A minibinder against the CutC homolog of Ligilactobacillus saerimneri

The starting design is a 70-residue, three-helix minibinder that lies across several loops and neighboring helices of the copper homeostasis protein CutC homolog from Ligilactobacillus saerimneri. All structures and effects on binding described here are computed, and none has been measured in an experiment.

Target sequence: MLIKNKVVTTFVAVTAALNAGYTHLTIASATSPLTTPSHGFIAETVRYAHEHGAAVDVLIAAPKPDYIYNDSEIKIMEADVFTVQSLGADGVIINALTDKGGLDSSSLVQLIAAAGGMQVSLGWSIDQLAPSQATAAIKWAHDQQLDHIYSTQHDLSDSLVVPVVASDAADLSDQYRFILEL

Starting design: MSLEELSEIFRKSAFAALRAYRRELFERGVNPLEVNELVKEGVREFIEMAEELGYEEAAEKLLEFLRRMR

The two are predicted to dock like this:
């Protein structure tokens, strides 16, 4: 069975997704690119979704389209991961890249440690990597035992890769167990 | 390998196992509130194992996570 994780950015969209039968939500603030949602939105969405049988993942991101963060930004994200955990969210999606075209593995390890037993997935910053660096990132994610790698590149072949798709995209049930639906 | 290194390996493996367990439960359609209760039981079991093995850092980090869970 294909499991769809719906990205939502307003509480109206949360209630609509649950009424439509989604059992997995990803929440974010509707900035460009998407960013960490407010703590109040996280708290109320988790409470409401759990009452309706749905899991909630939270995007942890500052508004940096290149995903290159300084130490202060990583510390803010770490604090947000701890807060998301105490608000009862089920998982987080994280991104961090270096200016050398690879994963910022040092920063990501810090965020993974903060997440503890919550789901931890890499977001779609992998789409910005050259092929050799994307291959290295996939191997690194396996070594860290992450849950998913989200990517808009449907030809990445790996057990951790979850395609990011638009609503009503082609049925991918033969290829994937999970999709992230924008 | 030092006790500290063994504790760190145990902690990372325990959290990875808890994440895999959570994912499996969600894929089976278990209600998130029940998932949280089942995961809490798993965390308590890993804390007991860490304490039996003398892995104080692992027990402390697992306990911190348990205390944050709703």
């Amino acid at each position: 069975m294909l499991i769809k994780n719906k990205v939502v950015t307003t509480f109206v969209a949360v209630t609509a997704a649950l009424n439509a039968g989604y059992t997995h939500l990803t929440i974010a603030s509707a900035t460009s690119p998407l960013t960490t949602p407010s703590h109040g939105f996280i708290a109320e969405t988790v409470r409401y979704a759990h009452e309706h049988g749905a899991a909630v993942d939270v995007l942890i991101a500052a508004p940096k389209p290149d995903y290159i963060y300084n130490d202060s930004e990583i510390k803010i994200m770490e604090a947000d991961v701890f807060t998301v955990q105490s608000l009862g969210a089920d998982g987080v999606i994280i991104n961090a890249l270096t200016d050398k075209g690879g994963l910022d593995s040092s920063s990501l390890v810090q965020l993974i440690a903060a997440a503890g037993g919550m789901q931890v997935s890499l977001g779609w910053s992998i789409d910005q990597l050259a092929p050799s660096q994307a291959t290295a990132a996939i191997k690194w994610a396996h070594d860290q035992q992450l849950d998913h790698i989200y990517s808009t590149q449907h030809d990445l072949s790996d057990s951790l890769v979850v395609p990011v798709v638009a609503s009503d995209a082609a049925d991918l049930s033969d290829q994937y167990r999970f999709i992230l639906e924008l | 390998m030092s006790l500290e290194e063994l504790s760190e390996i145990f902690r990372k493996s325990a959290f990875a196992a808890l994440r895999a367990y959570r994912r499996e439960l969600f894929e089976r359609g278990v209600n998130p509130l029940e998932v949280n209760e089942l995961v809490k039981e798993g965390v308590r079991e890993f804390i007991e194992m860490a304490e039996e093995l003398g892995y104080e850092e692992a027990a402390e980090k697992l306990l911190e996570f348990l205390r944050r869970m709703r």

Helix 1 of the binder supplies most of the interface. F15, A16 and R19 meet the target loops around G116 and Q145, R22 and R23 form salt bridges with target D90 and D147, and F26 and E27 rest on target A55 and F178, respectively. In helix 2, P32 and L33 lie by target H50, while F65 and R68 of helix 3 flank target Q85. Edits are always to the binder, and each design is compared with the template, the best design up to that point.

R22→E + R23→Y + L33→A + R68→I is predicted to impair binding severely, and no reliable bound structure emerges. The edits remove the arginines that pair with target D90 and D147, and E22 would bring a like charge toward D90. Lost charge pairing is a plausible cause, although the side chains against target H50 and F82 also shrink.

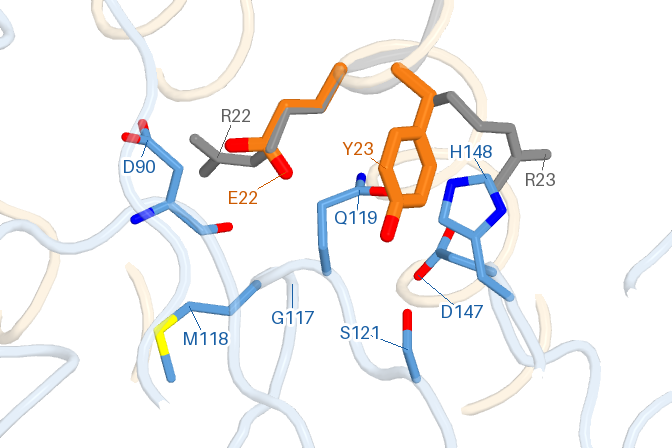
R23→Y and R22→E overlaid on the template pose near target D90 and D147, with old side chains in gray, new ones in orange and target residues in blue. The close-ups each come from a single predicted structure, whose polar contacts are dashed; some don't hold up in repeat predictions, and the text doesn't count them.

With R19→W + F65→S + R70→Y, computed binding drops sharply and the binder's placement becomes uncertain. R19 hydrogen-bonds to the backbone of target G116, an interaction that a rigid indole may be unable to reproduce. Serine gives up the ring that F65 lays on target Q85, G116 and G117, and tyrosine replaces the arginine against target L87 and G88.

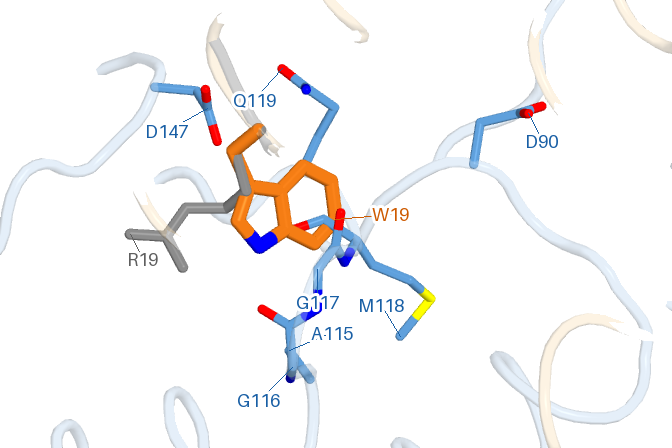
R19→W overlaid on the template pose beside target G116 to Q119.

R19→A + R22→M + F26→M + E27→R is strongly disfavored by the calculation, which finds no dependable pose. Alanine cannot reach along the target's G116–Q119 loop, and methionine cannot form the salt bridge to target D90. The edits also remove the ring on target A55 and reverse the charge beside target F178, so the loss may have several sources.

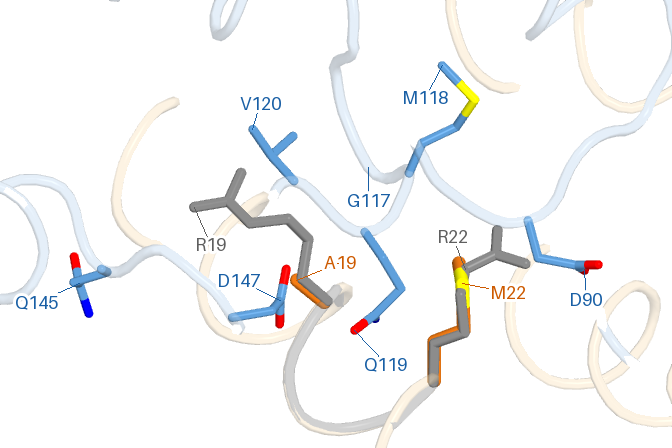
R19→A and R22→M overlaid on the template pose near target D90, M118 and Q119.

F15→L + A16→N + R19→Q + F65→L is predicted to be highly deleterious, leaving the complex poorly defined. F15, R19 and F65 all converge on target G116, and each becomes smaller, while asparagine adds polar bulk against target Q145. Glutamine can still donate hydrogen bonds but lacks the reach and charge of arginine.

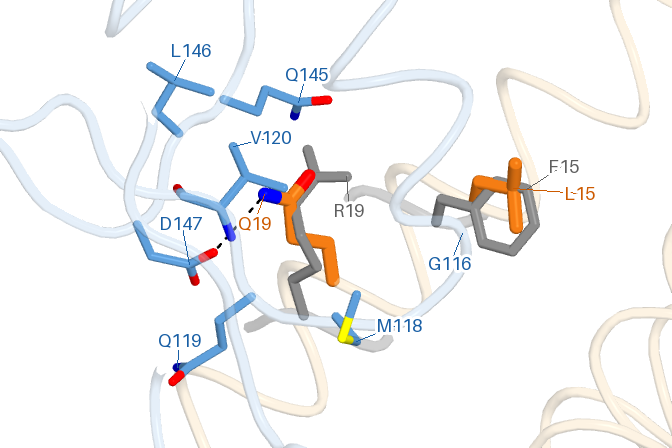
R19→Q and F15→L with target G116, M118 and Q119.

N31→G + L33→E + E57→G is predicted to boost binding substantially, and this design becomes the template. N31 only grazes target H50 and G53, and G31 makes no persistent contact. E33 touches H50 more lightly than leucine does, position 57 stays off the interface, and R23 loses its packing on target D147 while keeping the salt bridge. These contacts do not explain the gain. Glycine may ease the turn into helix 2, but no edit is tested separately.

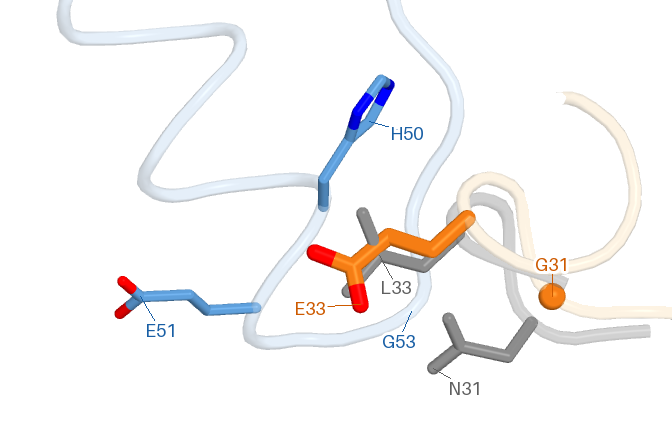
L33→E and N31→G near target H50, E51 and G53.

For A20→K + R28→E + K61→A + R70→Q, the predicted effect is neutral, and the template is retained. Positions 20, 28 and 61 have no lasting contact with the target before or after the edits. R70, which in this template only brushes target S86, loses that touch as glutamine. Changes of charge appear to be tolerated at these peripheral sites.

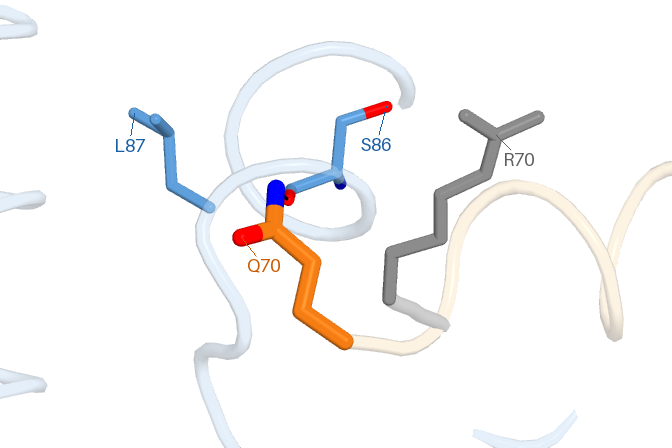
R70→Q beside target S86 and L87.

F15→D + A20→K + Y21→L + E64→G is predicted to improve binding, and all four edits pass into the template. F15 covers target G116 and G117, whereas the smaller D15 meets only G116. The other edited positions remain clear of the target. New contacts appear elsewhere, between L18 and target G117, R19 and target V120, and R68 and target S86. The binder may settle slightly differently, though the benefit cannot be assigned to any one edit.

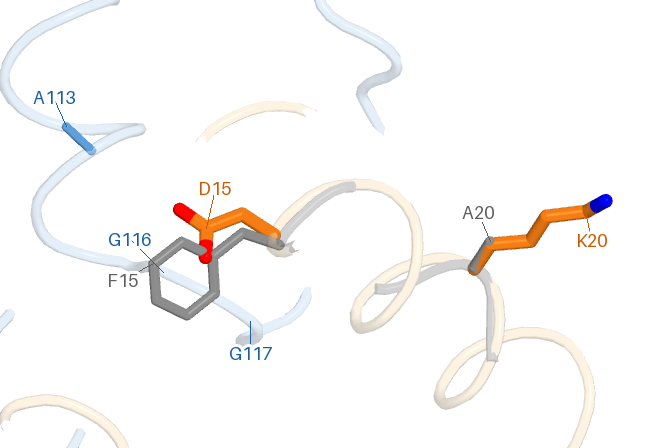
F15→D and A20→K with target A113, G116 and G117.

Computed binding falls steeply with R11→W + F26→R + E27→D + R68→V, and no convincing complex forms. R11 hardly reaches target A113, but the other residues are well engaged. Arginine replaces the flat F26 ring on target A55 and D90, and aspartate shortens the reach toward target F178. Valine can neither span target F82, Q85 and S86 nor keep the hydrogen bond from R68 to Q85.

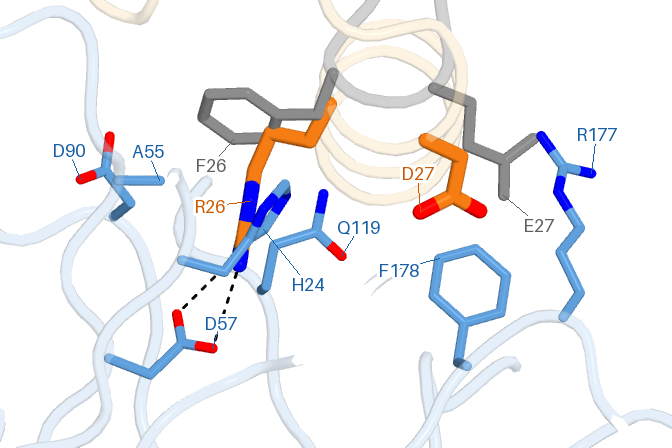
F26→R and E27→D among target A55, D90 and F178.

D15→F + L21→Y + E33→R + R70→Q leaves computed binding essentially unchanged, so the template stands. The restored F15 again covers target G116 and G117, Y21 stays off the interface, R33 packs against target H50 and E51, and Q70 grazes target S86. Meanwhile, L18 loses target G117 and F65 loses target M118. These shifts may offset one another, and they suggest that neither D15 nor L21 is essential.

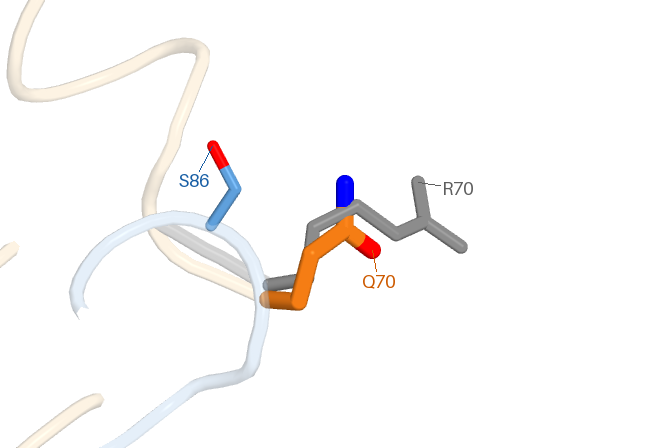
R70→Q next to target S86.

The calculation heavily disfavors P32→I + F65→Y + R68→L and yields no trustworthy pose. The compact P32 ring fits against target H50 and G53 to A55, where a branched isoleucine may sit poorly. Tyrosine adds a hydroxyl to a ring already lying on target Q85 and G116 to M118, and leucine cannot hydrogen-bond to Q85.

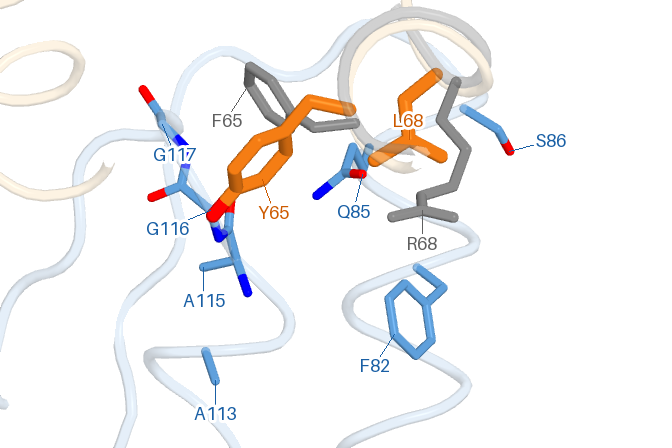
R68→L and F65→Y overlaid on the template pose near target F82, Q85 and G116.

R19→M + E27→R + R68→I is predicted to diminish binding greatly, with the docking left unresolved. In this template, R19 runs along target G117 to V120 and hydrogen-bonds to the backbone of target Q144 and Q145. Methionine offers a long chain but no donor for those bonds. Isoleucine likewise drops the bond to target Q85, and the charge beside target F178 is reversed.

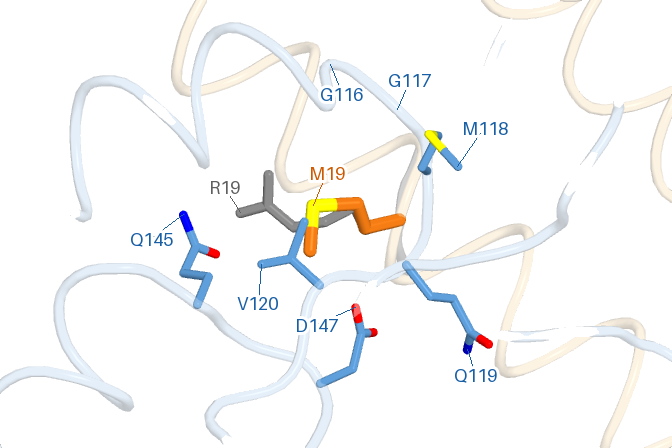
R19→M overlaid on the template pose among target G117 to V120 and Q145.

A16→Y + R23→L + F26→K + R68→V is predicted to be very deleterious, and the model settles on no clear arrangement. Tyrosine may crowd target Q145, which alanine already touches, and leucine removes the salt bridge to target D147. Lysine could in principle pair with target D90 but lacks the broad face of F26, while valine again shortens the side chain at target Q85.

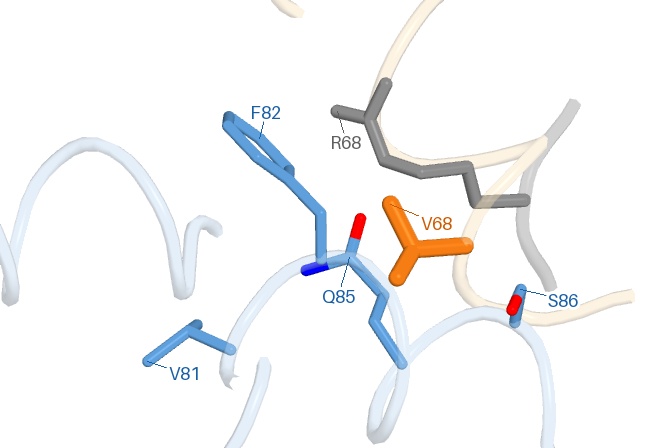
R68→V overlaid on the template pose beside target F82, Q85 and S86.

With D15→E + P32→K + E33→R + N36→D, computed binding goes far down and the pose becomes unreliable. R33 is tolerated in an earlier design, and position 15 accepts quite different side chains, so suspicion falls on the other edits. Lysine puts a long, charged chain in the proline's place against target H50 and A54. N36 lightly touches target D90, which could repel an aspartate.

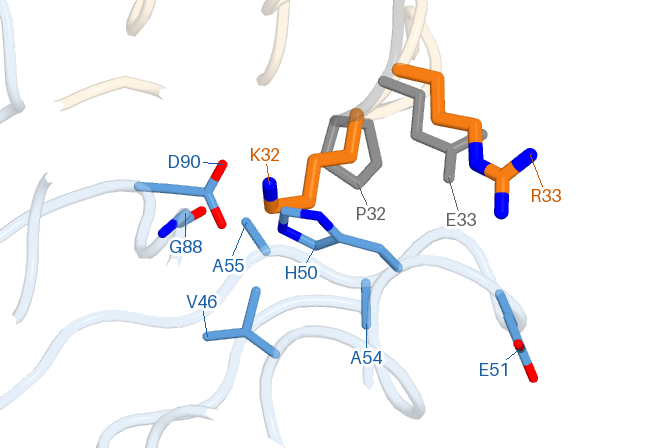
P32→K and E33→R overlaid on the template pose near target H50, E51 and A54.

R19→Y + R23→M + F26→L is predicted to impair binding markedly and gives no credible complex. Tyrosine is unlikely to match the bonds from R19 to the backbone of target Q144 and Q145, and methionine leaves target D147 without its salt bridge. Leucine stays hydrophobic but offers less surface to target A55 and D90.

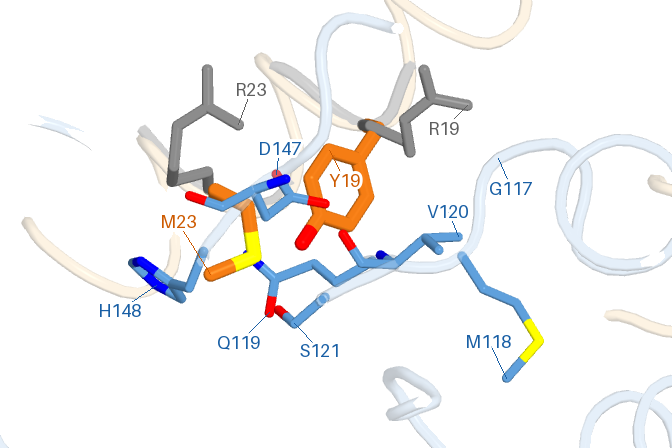
R19→Y and R23→M overlaid on the template pose near target M118, Q119 and D147.

A large fall in computed binding follows R22→L + F26→N + R68→M, and the binder has no well-defined position. R22 both pairs with target D90 and hydrogen-bonds to the backbone of target G117, and leucine can do neither. Asparagine removes the adjacent aromatic packing on target A55. Methionine keeps much of the length of R68 but not its polar tip at target Q85.

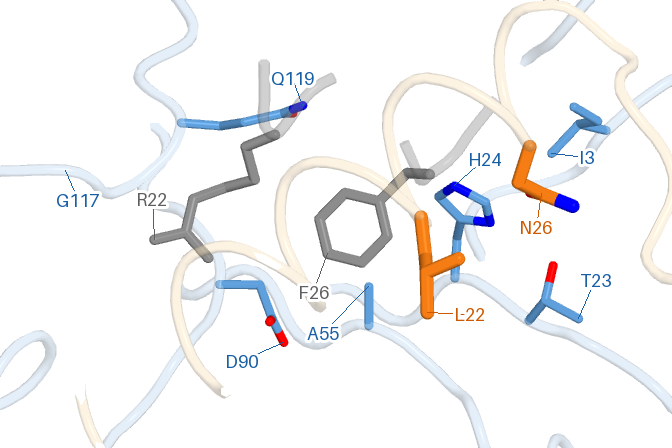
F26→N and R22→L with target A55, D90 and G117.

L18→E + E33→I + R68→K is strongly disfavored by the calculation, although a bound pose persists. E18 still touches target G117 and I33 packs on target H50, but K68 retains only target S86, giving up F82 and Q85. The salt bridge from R22 to target D90 disappears. F65 trades target G117 and M118 for F82 and A114, and R70 gains a hydrogen bond to the backbone of target L87. The new contacts appear not to compensate, and positive charge at position 68 does not by itself preserve the interface.

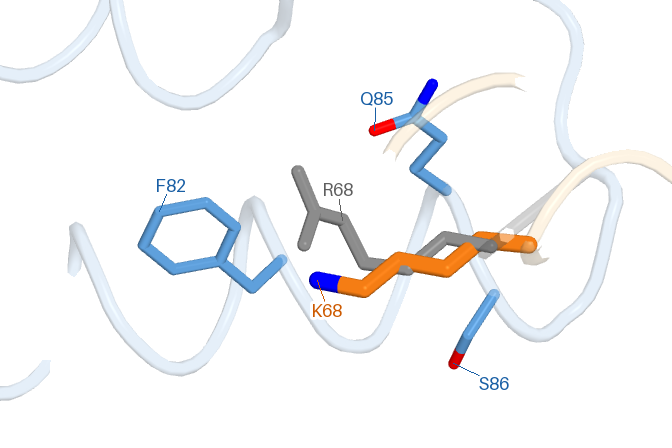
R68→K beside target F82, Q85 and S86.

D15→S + R19→H + E27→F + F65→V is predicted to diminish binding severely, with no secure placement on the target. Serine is a modest change at target G116, but histidine is probably too short for the backbone bonds of R19. Valine covers less of the target's G116–M118 loop than F65 does, and a new ring facing target F178 does not rescue the design.

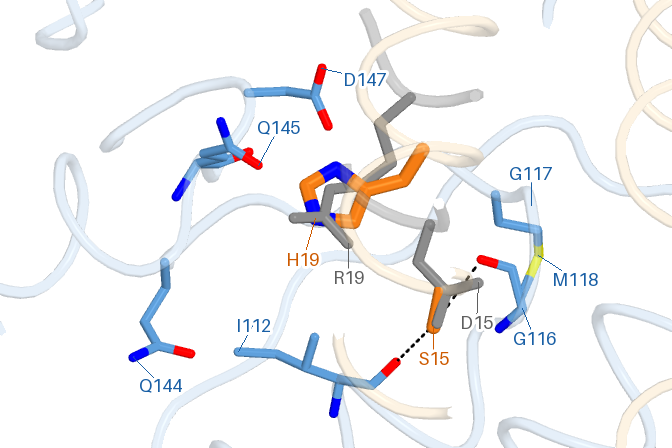
R19→H and D15→S near target G116, M118, Q144 and Q145.

The best design overall carries F15→D + A20→K + Y21→L + N31→G + L33→E + E57→G + E64→G. It is predicted to bind much better than the starting design, and its interface is modeled with confidence.

Final design: MSLEELSEIFRKSADAALRKLRRELFERGVGPEEVNELVKEGVREFIEMAEELGYEGAAEKLLGFLRRMR

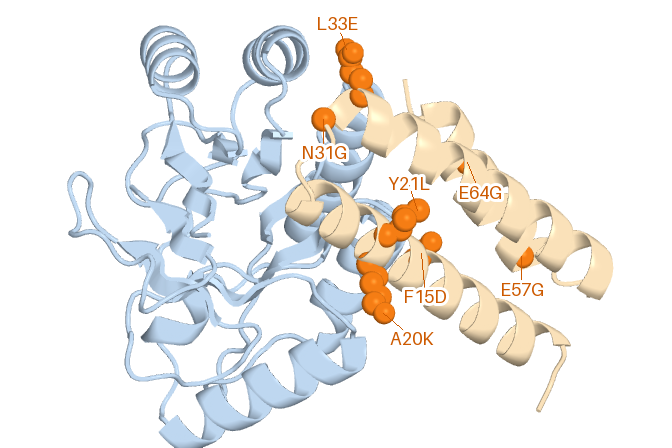
The final complex, with the target in pale blue, the binder in pale orange and the side chains that differ from the start as orange spheres.

The predictions favor a binder that meets this target with long, hydrogen-bonding arginines and a few well-placed rings. R19 follows the target's G117–V120 segment and bonds to the backbone of Q144 and Q145. R22 and R23 pair with target D90 and D147, and R68 spans target F82, Q85 and S86. Phenylalanine is favored at position 26, over target A55, and at position 65, over the target's glycine-rich G116–M118 loop. A small A16 at target Q145, L18 at target G117, E27 at target F178 and a compact P32 by target H50 complete the interface.

The calculations argue against shortening or neutralizing these arginines, replacing the rings, or placing acidic side chains near target D90. Because the edits come in groups, these preferences are inferred and are not established position by position. Positions 15 and 33 and the sites away from the interface accept more variety, and the predicted gains arise there, with the central side chains left intact.